# Reading the interface between a nanobody and ribosomal protein bS6

The surface of interest on bS6, a protein of the bacterial small ribosomal subunit, lies where helices and a short loop meet a set of β-strands. It mixes aromatic and aliphatic side chains with charged ones, most of them acidic.

Target sequence: MKSIEKNYEIMVILEKENALAKNGAFFDNFNKLLNSADGKALKESFWGERKFSYPIRKLEKGVYTVIEFECPPAKIKAIEGKLKLEKGVVRYMISQRSKGKSQK

Starting nanobody (VHH): QVQLVESGGGLVQAGGSLRLSCAVSGRSLSNGTIGWFRQAPGKEREFVAGIISPGGFTYVADSAKGRFTISRDNAKNSVYLQMDSLKPEDTALYYCAARPKSLLRGLVKPEGYDYWGQGTQVTVSS

Structure prediction before any mutation:
Amino acid sequence: MKSIEKNYEIMVILEKENALAKNGAFFDNFNKLLNSADGKALKESFWGERKFSYPIRKLEKGVYTVIEFECPPAKIKAIEGKLKLEKGVVRYMISQRSKGKSQK
Amino acid sequence: QVQLVESGGGLVQAGGSLRLSCAVSGRSLSNGTIGWFRQAPGKEREFVAGIISPGGFTYVADSAKGRFTISRDNAKNSVYLQMDSLKPEDTALYYCAARPKSLLRGLVKPEGYDYWGQGTQVTVSS
């Protein structure tokens, strides 16, 4: 049975010292995770380092990046489970993207 | 045409400091990425530090973390690598490189950089 893939967007806040020590590998590691779940990363939009309005886990700032990806909806919870275990991930938010909106 | 010229290399004792400069011509430093790479004899070219514009986001490889600092001077269209607490293992030919992408992905991969300088030698004696 073929999986039905949907388009998603993840915003990730990374701890600079841990995530950047792995060379900005979050996109590549996330894409590997997606590939094992029959998905793939499409593009990354780097937002840079941003100061939080309030400290998060005693951090006052983090590195923001946004990745567009495809994934079967049934696999999203498993992907979230893996993300919660990643040391350098401070926070993430996954949203489903509207179909047909791209390249702008 | 884009050109990168490194300077500031030399011979220094372990524990010493050097500041490398990368003078960029042919493009503005307001966008894209400048990276510093190094190549020791018999080894592959490796990433040392990078700066992504706009925003001036910097990243330093684990081997140099806490010892090296990358900075940018847009008025002089130059990027600097301040190298402190130098070790013999830091001995290498140091290159600056440029790419138009302002992305974290691919920052440390030499294959992602379009323009390269000729390199400046850093030698750290024990």
């Amino acid at each position: 049975m073929k999986s039905i893939e949907k388009n998603y967007e993840i915003m990730v806040i990374l701890e600079k010292e841990n995530a950047l020590a792995k060379n900005g590998a979050f996109f590549d590691n996330f894409n590997k995770l997606l590939n094992s779940a029959d998905g793939k990363a499409l593009k990354e939009s780097f937002w840079g380092e941003r100061k939080f309005s309030y400290p998060i886990r005693k951090l006052e700032k983090g590195v923001y990046t946004v990745i567009e990806f495809e994934c079967p909806p049934a696999k999203i919870k498993a992907i979230e489970g893996k993300l919660k275990l990643e040391k350098g991930v401070v926070r993430y938010m996954i949203s489903q993207r509207s179909k047909g909106k791209s390249q702008k | 045409q884009v050109q990168l010229v490194e300077s500031g290399g030399g011979l220094v004792q372990a524990g010493g400091s050097l500041r490398l400069s990368c003078a960029v011509s042919g493009r503005s430093l307001s966008n894209g990425t400048i990276g510093w790479f190094r190549q020791a004899p018999g080894k592959e070219r490796e990433f040392v530090a990078g700066i992504i514009s706009p925003g001036g986001f910097t990243y330093v490889a684990d081997s140099a973390k806490g010892r090296f600092t990358i900075s940018r001077d847009n008025a002089k269209n130059s990027v600097y690598l301040q190298m402190d607490s130098l070790k013999p293992e830091d001995t290498a030919l140091y290159y600056c490189a440029a790419r138009p992408k302002s992305l974290l992905r691919g920052l440390v991969k030499p294959e992602g950089y379009d323009y390269w300088g000729q390199g400046t030698q850093v030698t750290v004696s024990s």

Residues are numbered sequentially along each chain, not by an antibody scheme. All structures and outcomes here are computed predictions, and none is confirmed by experiment. Each trial mutates the parent sequence, meaning the best design so far, and is judged against it.

## Trial 1: F57L/V108T

Combining F57L in the binder's CDR2 loop with V108T in CDR3 is predicted to be deleterious. One mutation removes an aromatic ring and the other replaces a methyl group with a hydroxyl. Neither the starting nanobody nor this variant is placed reliably on the target, so contacts cannot explain the result.

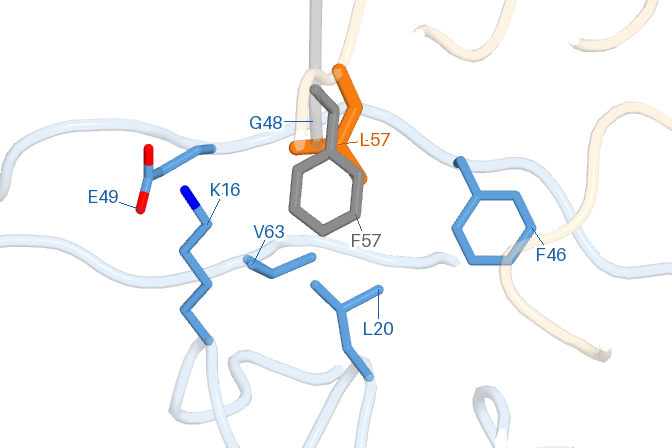
F57L is shown with target Lys16, Leu20, Phe46 and Val63, with the old side chain in gray, the new one in orange and target residues in blue. These views use one predicted model apiece and draw its polar contacts as dashes; the text follows the consensus of the predictions, so the two can differ.

## Trial 2: F57I

F57I is inferior by the score. Isoleucine keeps this CDR2 position hydrophobic but is branched where phenylalanine is flat. Hydrophobicity alone may therefore be insufficient, although the binding geometry remains uncertain.

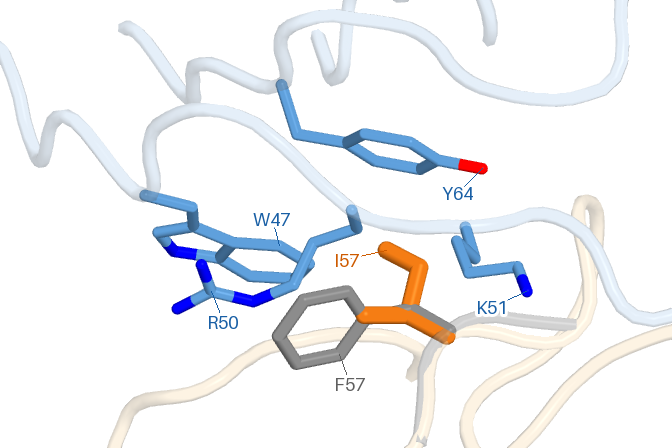
F57I appears with target Trp47, Arg50, Lys51 and Tyr64, with the old binder laid onto the new pose.

## Trial 3: F57Q

A polar amide at the same position, F57Q, is predicted to be harmful. Again there is no dependable complex to inspect, and the binder keeps Phe57.

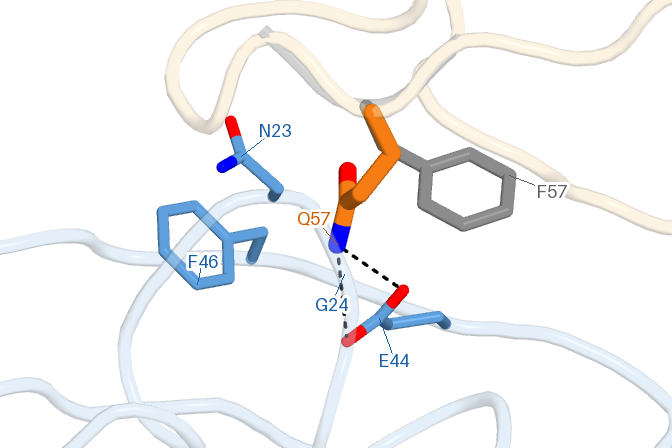
F57Q is drawn with target Asn23, Gly24, Glu44 and Phe46, with the old binder superimposed on the new pose.

## Trial 4: L104F

In CDR3, L104F is predicted to be deleterious. Phenylalanine is bulkier and more rigid than leucine, but without a settled pose the cause is unknown. The starting nanobody is still the parent sequence.

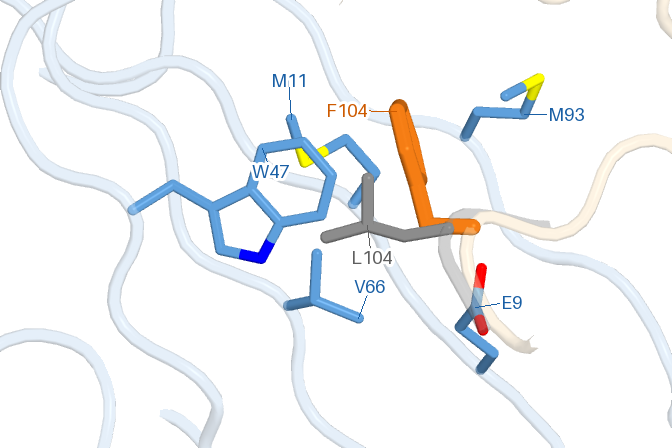
L104F is shown with target Glu9, Met11, Trp47, Val66 and Met93, with the old binder laid onto the new pose.

## Trial 5: G55Q

The CDR2 mutation G55Q is predicted to be beneficial, and it brings a well-defined complex. Where glycine has no side chain, Gln55 rests against target Phe46 and Gly48 and hydrogen-bonds to the Phe46 backbone. An amide can both donate and accept hydrogen bonds, which plausibly helps fix the loop against this strand. The variant becomes the parent sequence.

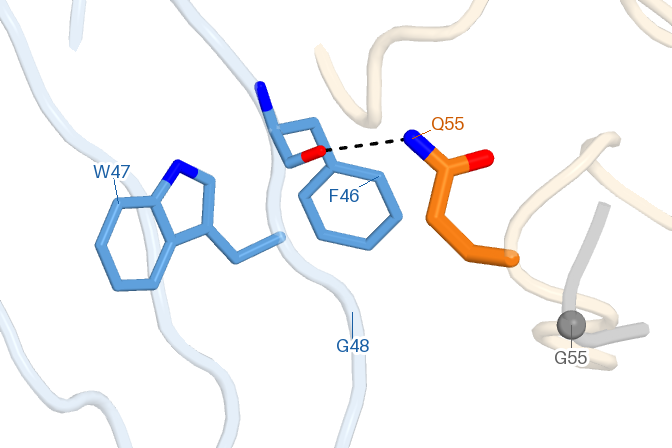
G55Q is shown beside target Phe46, Trp47 and Gly48.

## Trial 6: I52Y/Y59H

Together, I52Y and Y59H in CDR2 are predicted to be strongly harmful. In the parent sequence, Ile52 lies against target Phe46 and Tyr59 against target Leu20, whereas the variant has no reliable placement. Tyrosine may crowd the first site, and the smaller, more polar histidine may cover the second poorly, but their effects cannot be separated.

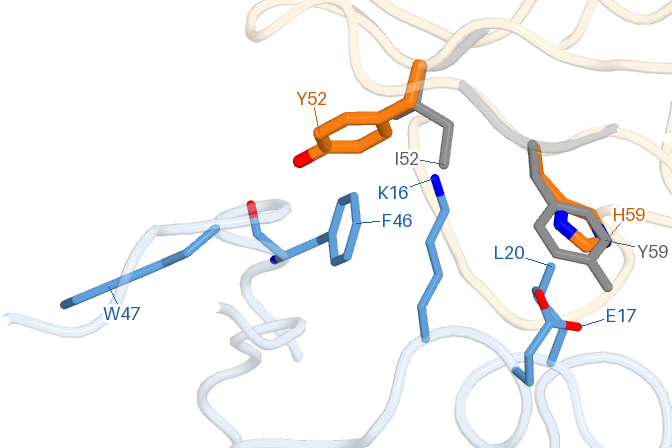
I52Y/Y59H is overlaid on the earlier pose, with target Lys16, Glu17, Leu20, Phe46 and Trp47.

## Trial 7: L103K/K109H

The CDR3 pair L103K/K109H is far inferior by the score. Beforehand, binder Leu103 touches target Glu44 and binder Lys109 has no consistent partner. Afterward, the whole pose is uncertain. A lysine near a glutamate looks attractive, but a salt bridge needs suitable geometry and must repay the cost of shedding water. Either mutation could be responsible.

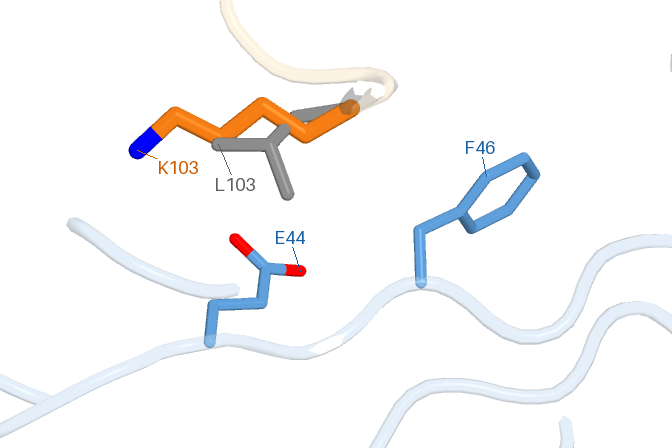
L103K is superimposed on the earlier pose, beside target Glu44 and Phe46.

## Trial 8: Q55E

Turning the amide into a carboxylate with Q55E is predicted to be deleterious. Binder Glu55 touches target Trp47, giving up the packing with Phe46 and Gly48 and the hydrogen bond to the Phe46 backbone. The two side chains are nearly the same shape, so the likely cause is the missing hydrogen-bond donor or the negative charge on an already acidic surface.

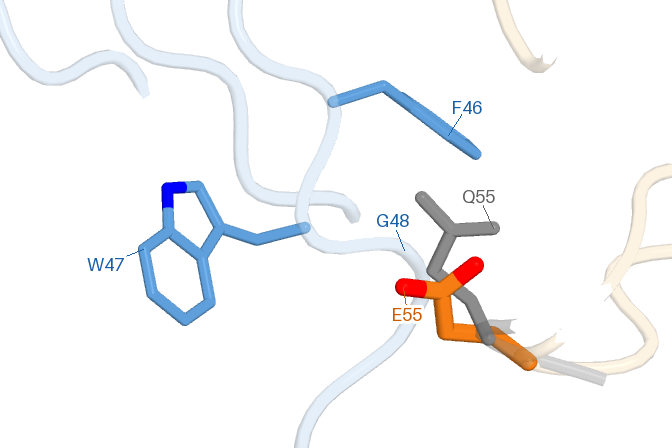
Q55E appears with target Phe46, Trp47 and Gly48.

## Trial 9: F57G

F57G is predicted to be severely deleterious. The binder's Phe57 ring contacts target Lys16, Phe46, Glu49 and Val63, spanning helix and strands, and with glycine the complex loses its definition. Removing that packing, perhaps while loosening CDR2, would explain the loss. A need for a broad ring also fits the earlier isoleucine and glutamine results.

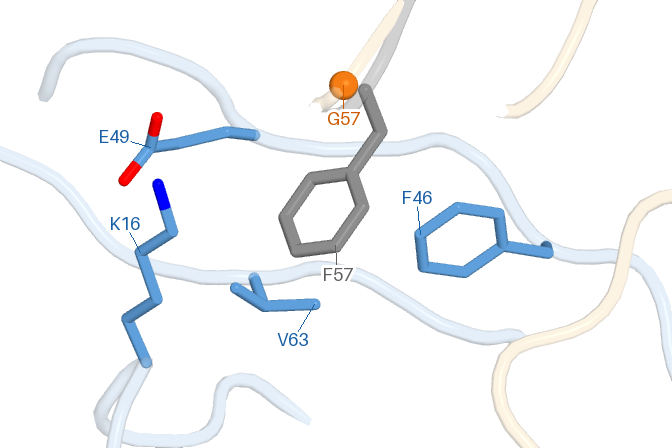
F57G is laid onto the earlier pose, among target Lys16, Phe46, Glu49 and Val63.

## Trial 10: Y59F

Removing a single hydroxyl with Y59F is predicted to be very harmful. Binder Tyr59 sits against target Leu20, a contact that phenylalanine should be able to keep, yet the variant cannot be placed with confidence. The hydroxyl has no evident hydrogen bond to the target in the parent sequence, so the contacts leave this result unexplained.

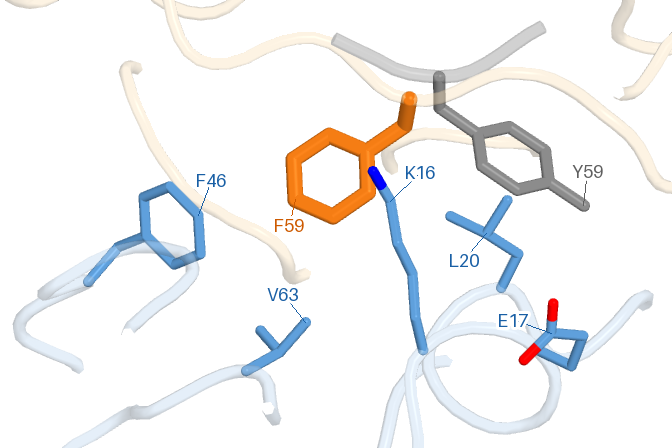
Y59F is shown with target Lys16, Glu17, Leu20, Phe46 and Val63.

## Trial 11: R105F

R105F, in CDR3, is predicted to be strongly beneficial. Binder Arg105 leans on target Phe27 and forms a salt bridge with Asp28. Phe105 gives up the salt bridge, keeps the Phe27 contact and adds a hydrogen bond from its backbone to target Glu44.

The effect spreads: binder Leu104 gains its own backbone hydrogen bond to Glu44 and a contact with Phe27, while binder Tyr59 reaches target Glu17. A hydrophobic side chain beside Phe27 apparently seats CDR3 better than the charge pair does. Phe105 joins Gln55 in the parent sequence.

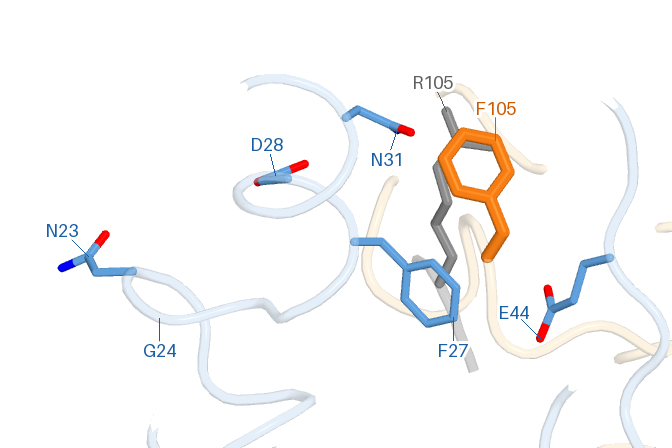
R105F is drawn with target Phe27, Asp28, Asn31 and Glu44.

## Trial 12: I52L/L107I

Two swaps between isomers, I52L/L107I, give a design far inferior by the score. In the parent sequence, Ile52 contacts target Phe46, while Leu107 in CDR3 only grazes target Leu20. The variant has no trustworthy pose. Since size and hydrophobicity hardly change, side-chain branching probably matters in at least one of these positions.

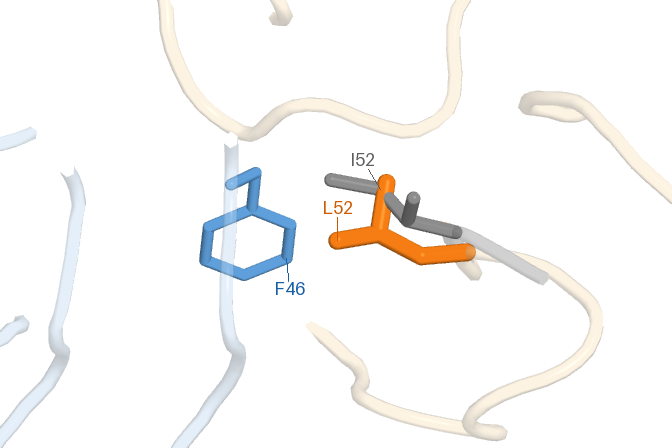
I52L is overlaid on the earlier pose, next to target Phe46.

## Trial 13: I52A/Y59K

I52A/Y59K is predicted to be highly deleterious. Alanine shortens the binder side chain that meets target Phe46, and lysine replaces the ring lying against target Glu17 and Leu20. The pose becomes uncertain, which suggests that any attraction between lysine and Glu17 cannot make up for the lost packing.

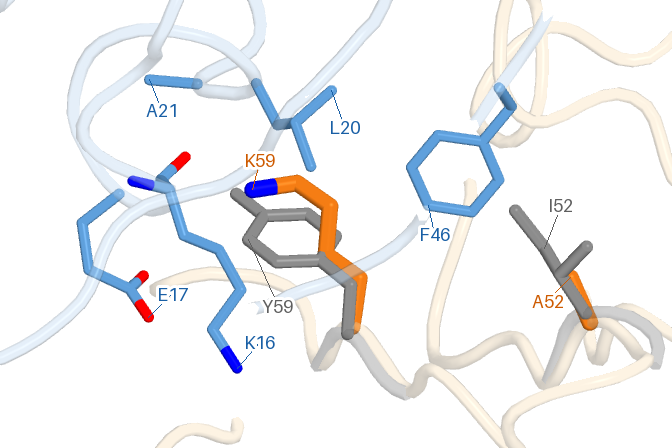
I52A/Y59K is laid onto the earlier pose, with target Glu17, Leu20 and Phe46.

## Trial 14: F105L

F105L is predicted to be neutral. Leucine preserves both the packing with target Phe27 and the backbone hydrogen bond to Glu44, so neither requires an aromatic ring.

Elsewhere, gains and losses seem to balance. Binder Tyr59 and Lys65 gain hydrogen bonds to the target's Glu17 backbone, and binder Leu107 settles against Leu20. Meanwhile, binder Phe57 leaves Leu20, Thr58 loses its backbone hydrogen bond to target Lys16, and Tyr59 stops packing against Glu17. The parent sequence retains Phe105.

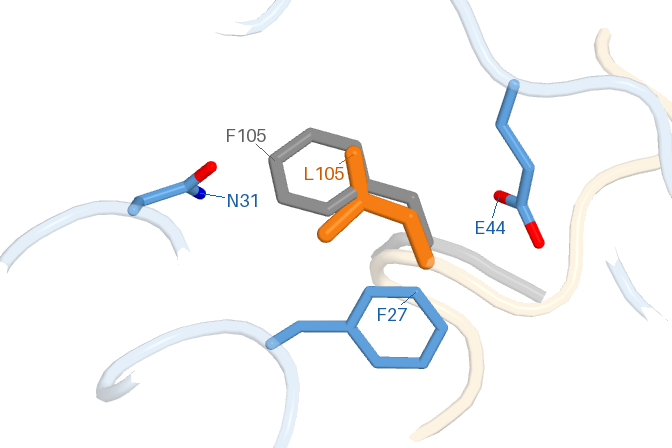
F105L appears beside target Phe27, Asn31 and Glu44.

## Trial 15: F57L/F105P

The combination F57L/F105P is predicted to be very harmful, and it leaves no well-defined complex. In the parent sequence, Phe57 touches target Lys16, Leu20, Phe46, Glu49 and Val63, a spread that leucine may not cover. Proline restricts the backbone and lacks an amide hydrogen, so it could break the bond from binder position 105 to target Glu44. Both mutations are plausible causes.

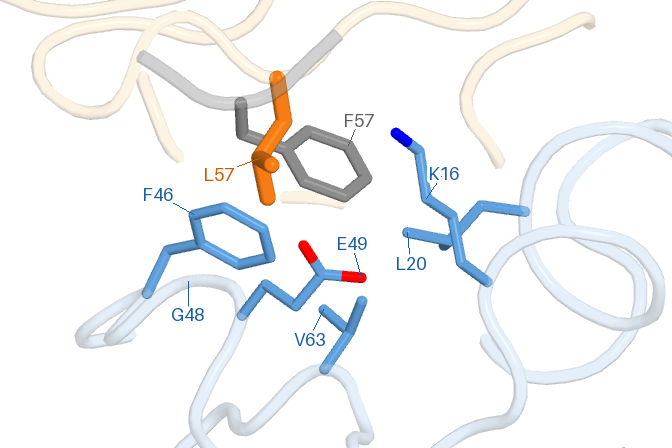
F57L is shown among target Lys16, Leu20, Phe46, Glu49 and Val63.

## Trial 16: I52G

By the score, I52G is far inferior. It deletes the binder side chain that rests on target Phe46, and the placement becomes unreliable. Here position 52 changes alone, which shows that it matters in its own right, probably through packing or by holding CDR2 in shape.

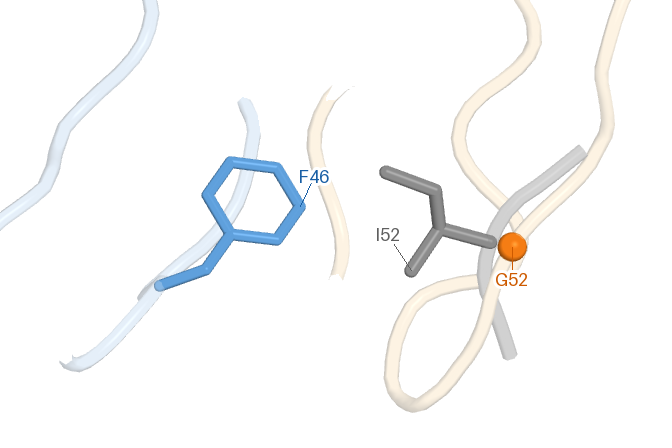
I52G is superimposed on the earlier pose, beside target Phe46.

## Trial 17: S102I/F105L

S102I/F105L, in CDR3, is predicted to be deleterious. Binder residue 102 only brushes target Phe46, whether it is serine or isoleucine, and Leu105 keeps the contacts with target Phe27 and Glu44. Binder Gln55, however, loses touch with target Gly48. Because F105L alone is neutral by the score, suspicion falls on S102I, which adds bulk without gaining packing, or on the combination.

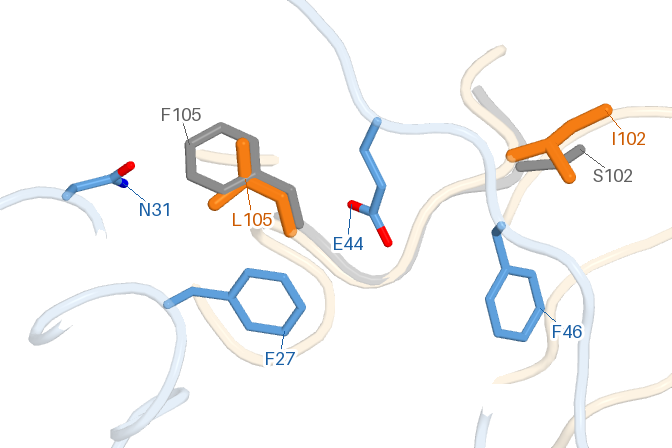
S102I/F105L is drawn with target Phe27, Asn31, Glu44 and Phe46.

## Trial 18: I34D/F105W

Pairing I34D in CDR1 with F105W is predicted to be helpful. Binder Trp105 retains the Phe27 contact and the backbone hydrogen bond to Glu44, and it extends to target Phe30, Asn31, Ala41 and Ile67. Binder Lys109 gains a hydrogen bond to the target's Asn23 backbone, while binder Leu104 loses contact with Val63.

The larger indole seems to fill a mostly hydrophobic pocket between helix and strands. Binder position 34 has no persistent target contact before or after, but an indirect contribution from it cannot be excluded. Both mutations enter the parent sequence.

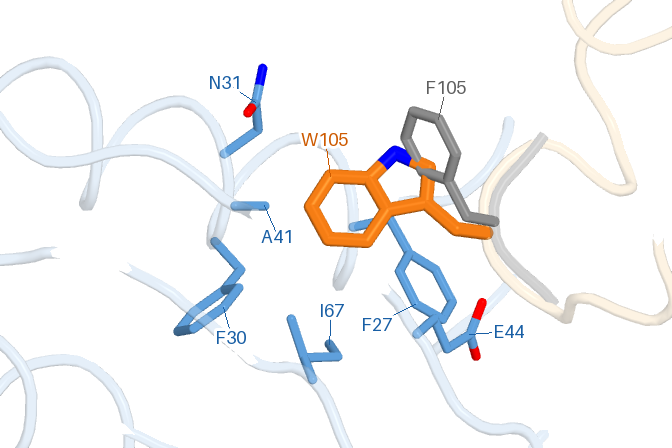
F105W is shown among target Phe27, Phe30, Asn31, Ala41, Glu44 and Ile67.

## Trial 19: W105A

W105A is predicted to be harmful. Alanine still touches target Phe27 and makes the backbone bond to Glu44, but it cannot reach Phe30, Asn31, Ala41 or Ile67. Binder Tyr59 and Lys65 also stop packing against target Glu17, and Lys109 loses its hydrogen bond to Asn23.

New contacts from binder Leu104 to target Val63, and from Leu107 and Val108 to target Leu20, evidently do not compensate. With Asp34 unchanged, this comparison supports a contribution from the tryptophan side chain itself, and Trp105 stays.

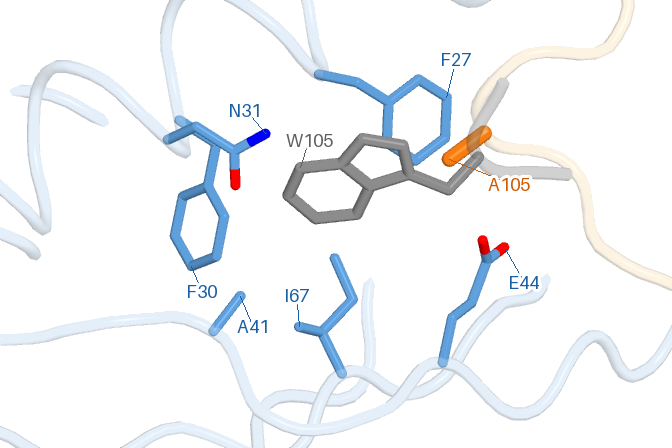
W105A appears with target Phe27, Phe30, Asn31, Ala41, Glu44 and Ile67.

## What this target wants from a binder

The best design comes from trial 18. It carries I34D/G55Q/R105W relative to the start, is far superior to it by the score, and has a confidently predicted interface.

Final sequence: QVQLVESGGGLVQAGGSLRLSCAVSGRSLSNGTDGWFRQAPGKEREFVAGIISPQGFTYVADSAKGRFTISRDNAKNSVYLQMDSLKPEDTALYYCAARPKSLLWGLVKPEGYDYWGQGTQVTVSS

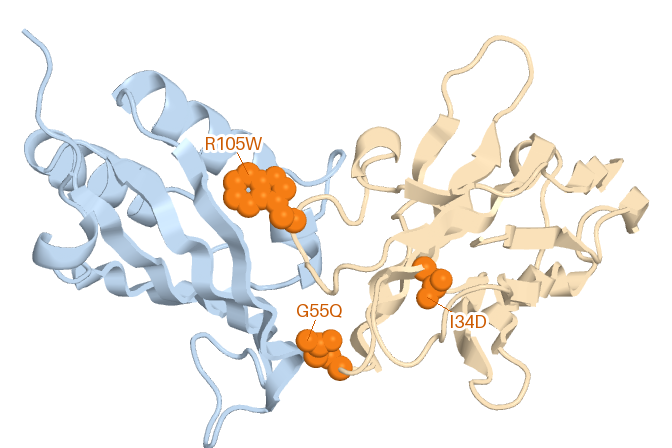
The whole final complex is shown with the target in pale blue, the binder in pale orange and the side chains changed by I34D/G55Q/R105W as orange spheres.

The predictions favor a CDR2 that gathers around target Phe46. It uses branched, hydrophobic Ile52, a neutral Gln55 amide bonded to the target backbone, and an aromatic Phe57 spanning helix and strands. Tyr59, beside target Glu17 and Leu20, is preferred with its hydroxyl intact.

In CDR3, they favor a large hydrophobic residue at position 105. Phenylalanine and leucine fare about equally, while tryptophan reaches beyond target Phe27 toward Phe30 and Ile67. Binder Leu104 covers target Leu20, Phe27 and Phe46, Leu103 rests on Glu44, and the backbones of residues 104 and 105 hydrogen-bond to that same glutamate. Modelled salt bridges join framework Lys65 to target Glu17 and CDR3 Lys109 to target Asp28, although no trial isolates their value.

The predictions disfavor a carboxylate at binder position 55, loss of the ring at 57, glycine at 52, and arginine or alanine at 105. They also argue against assuming that a conservative swap is safe, or that a charge pair is worth more than well-fitted hydrophobic packing.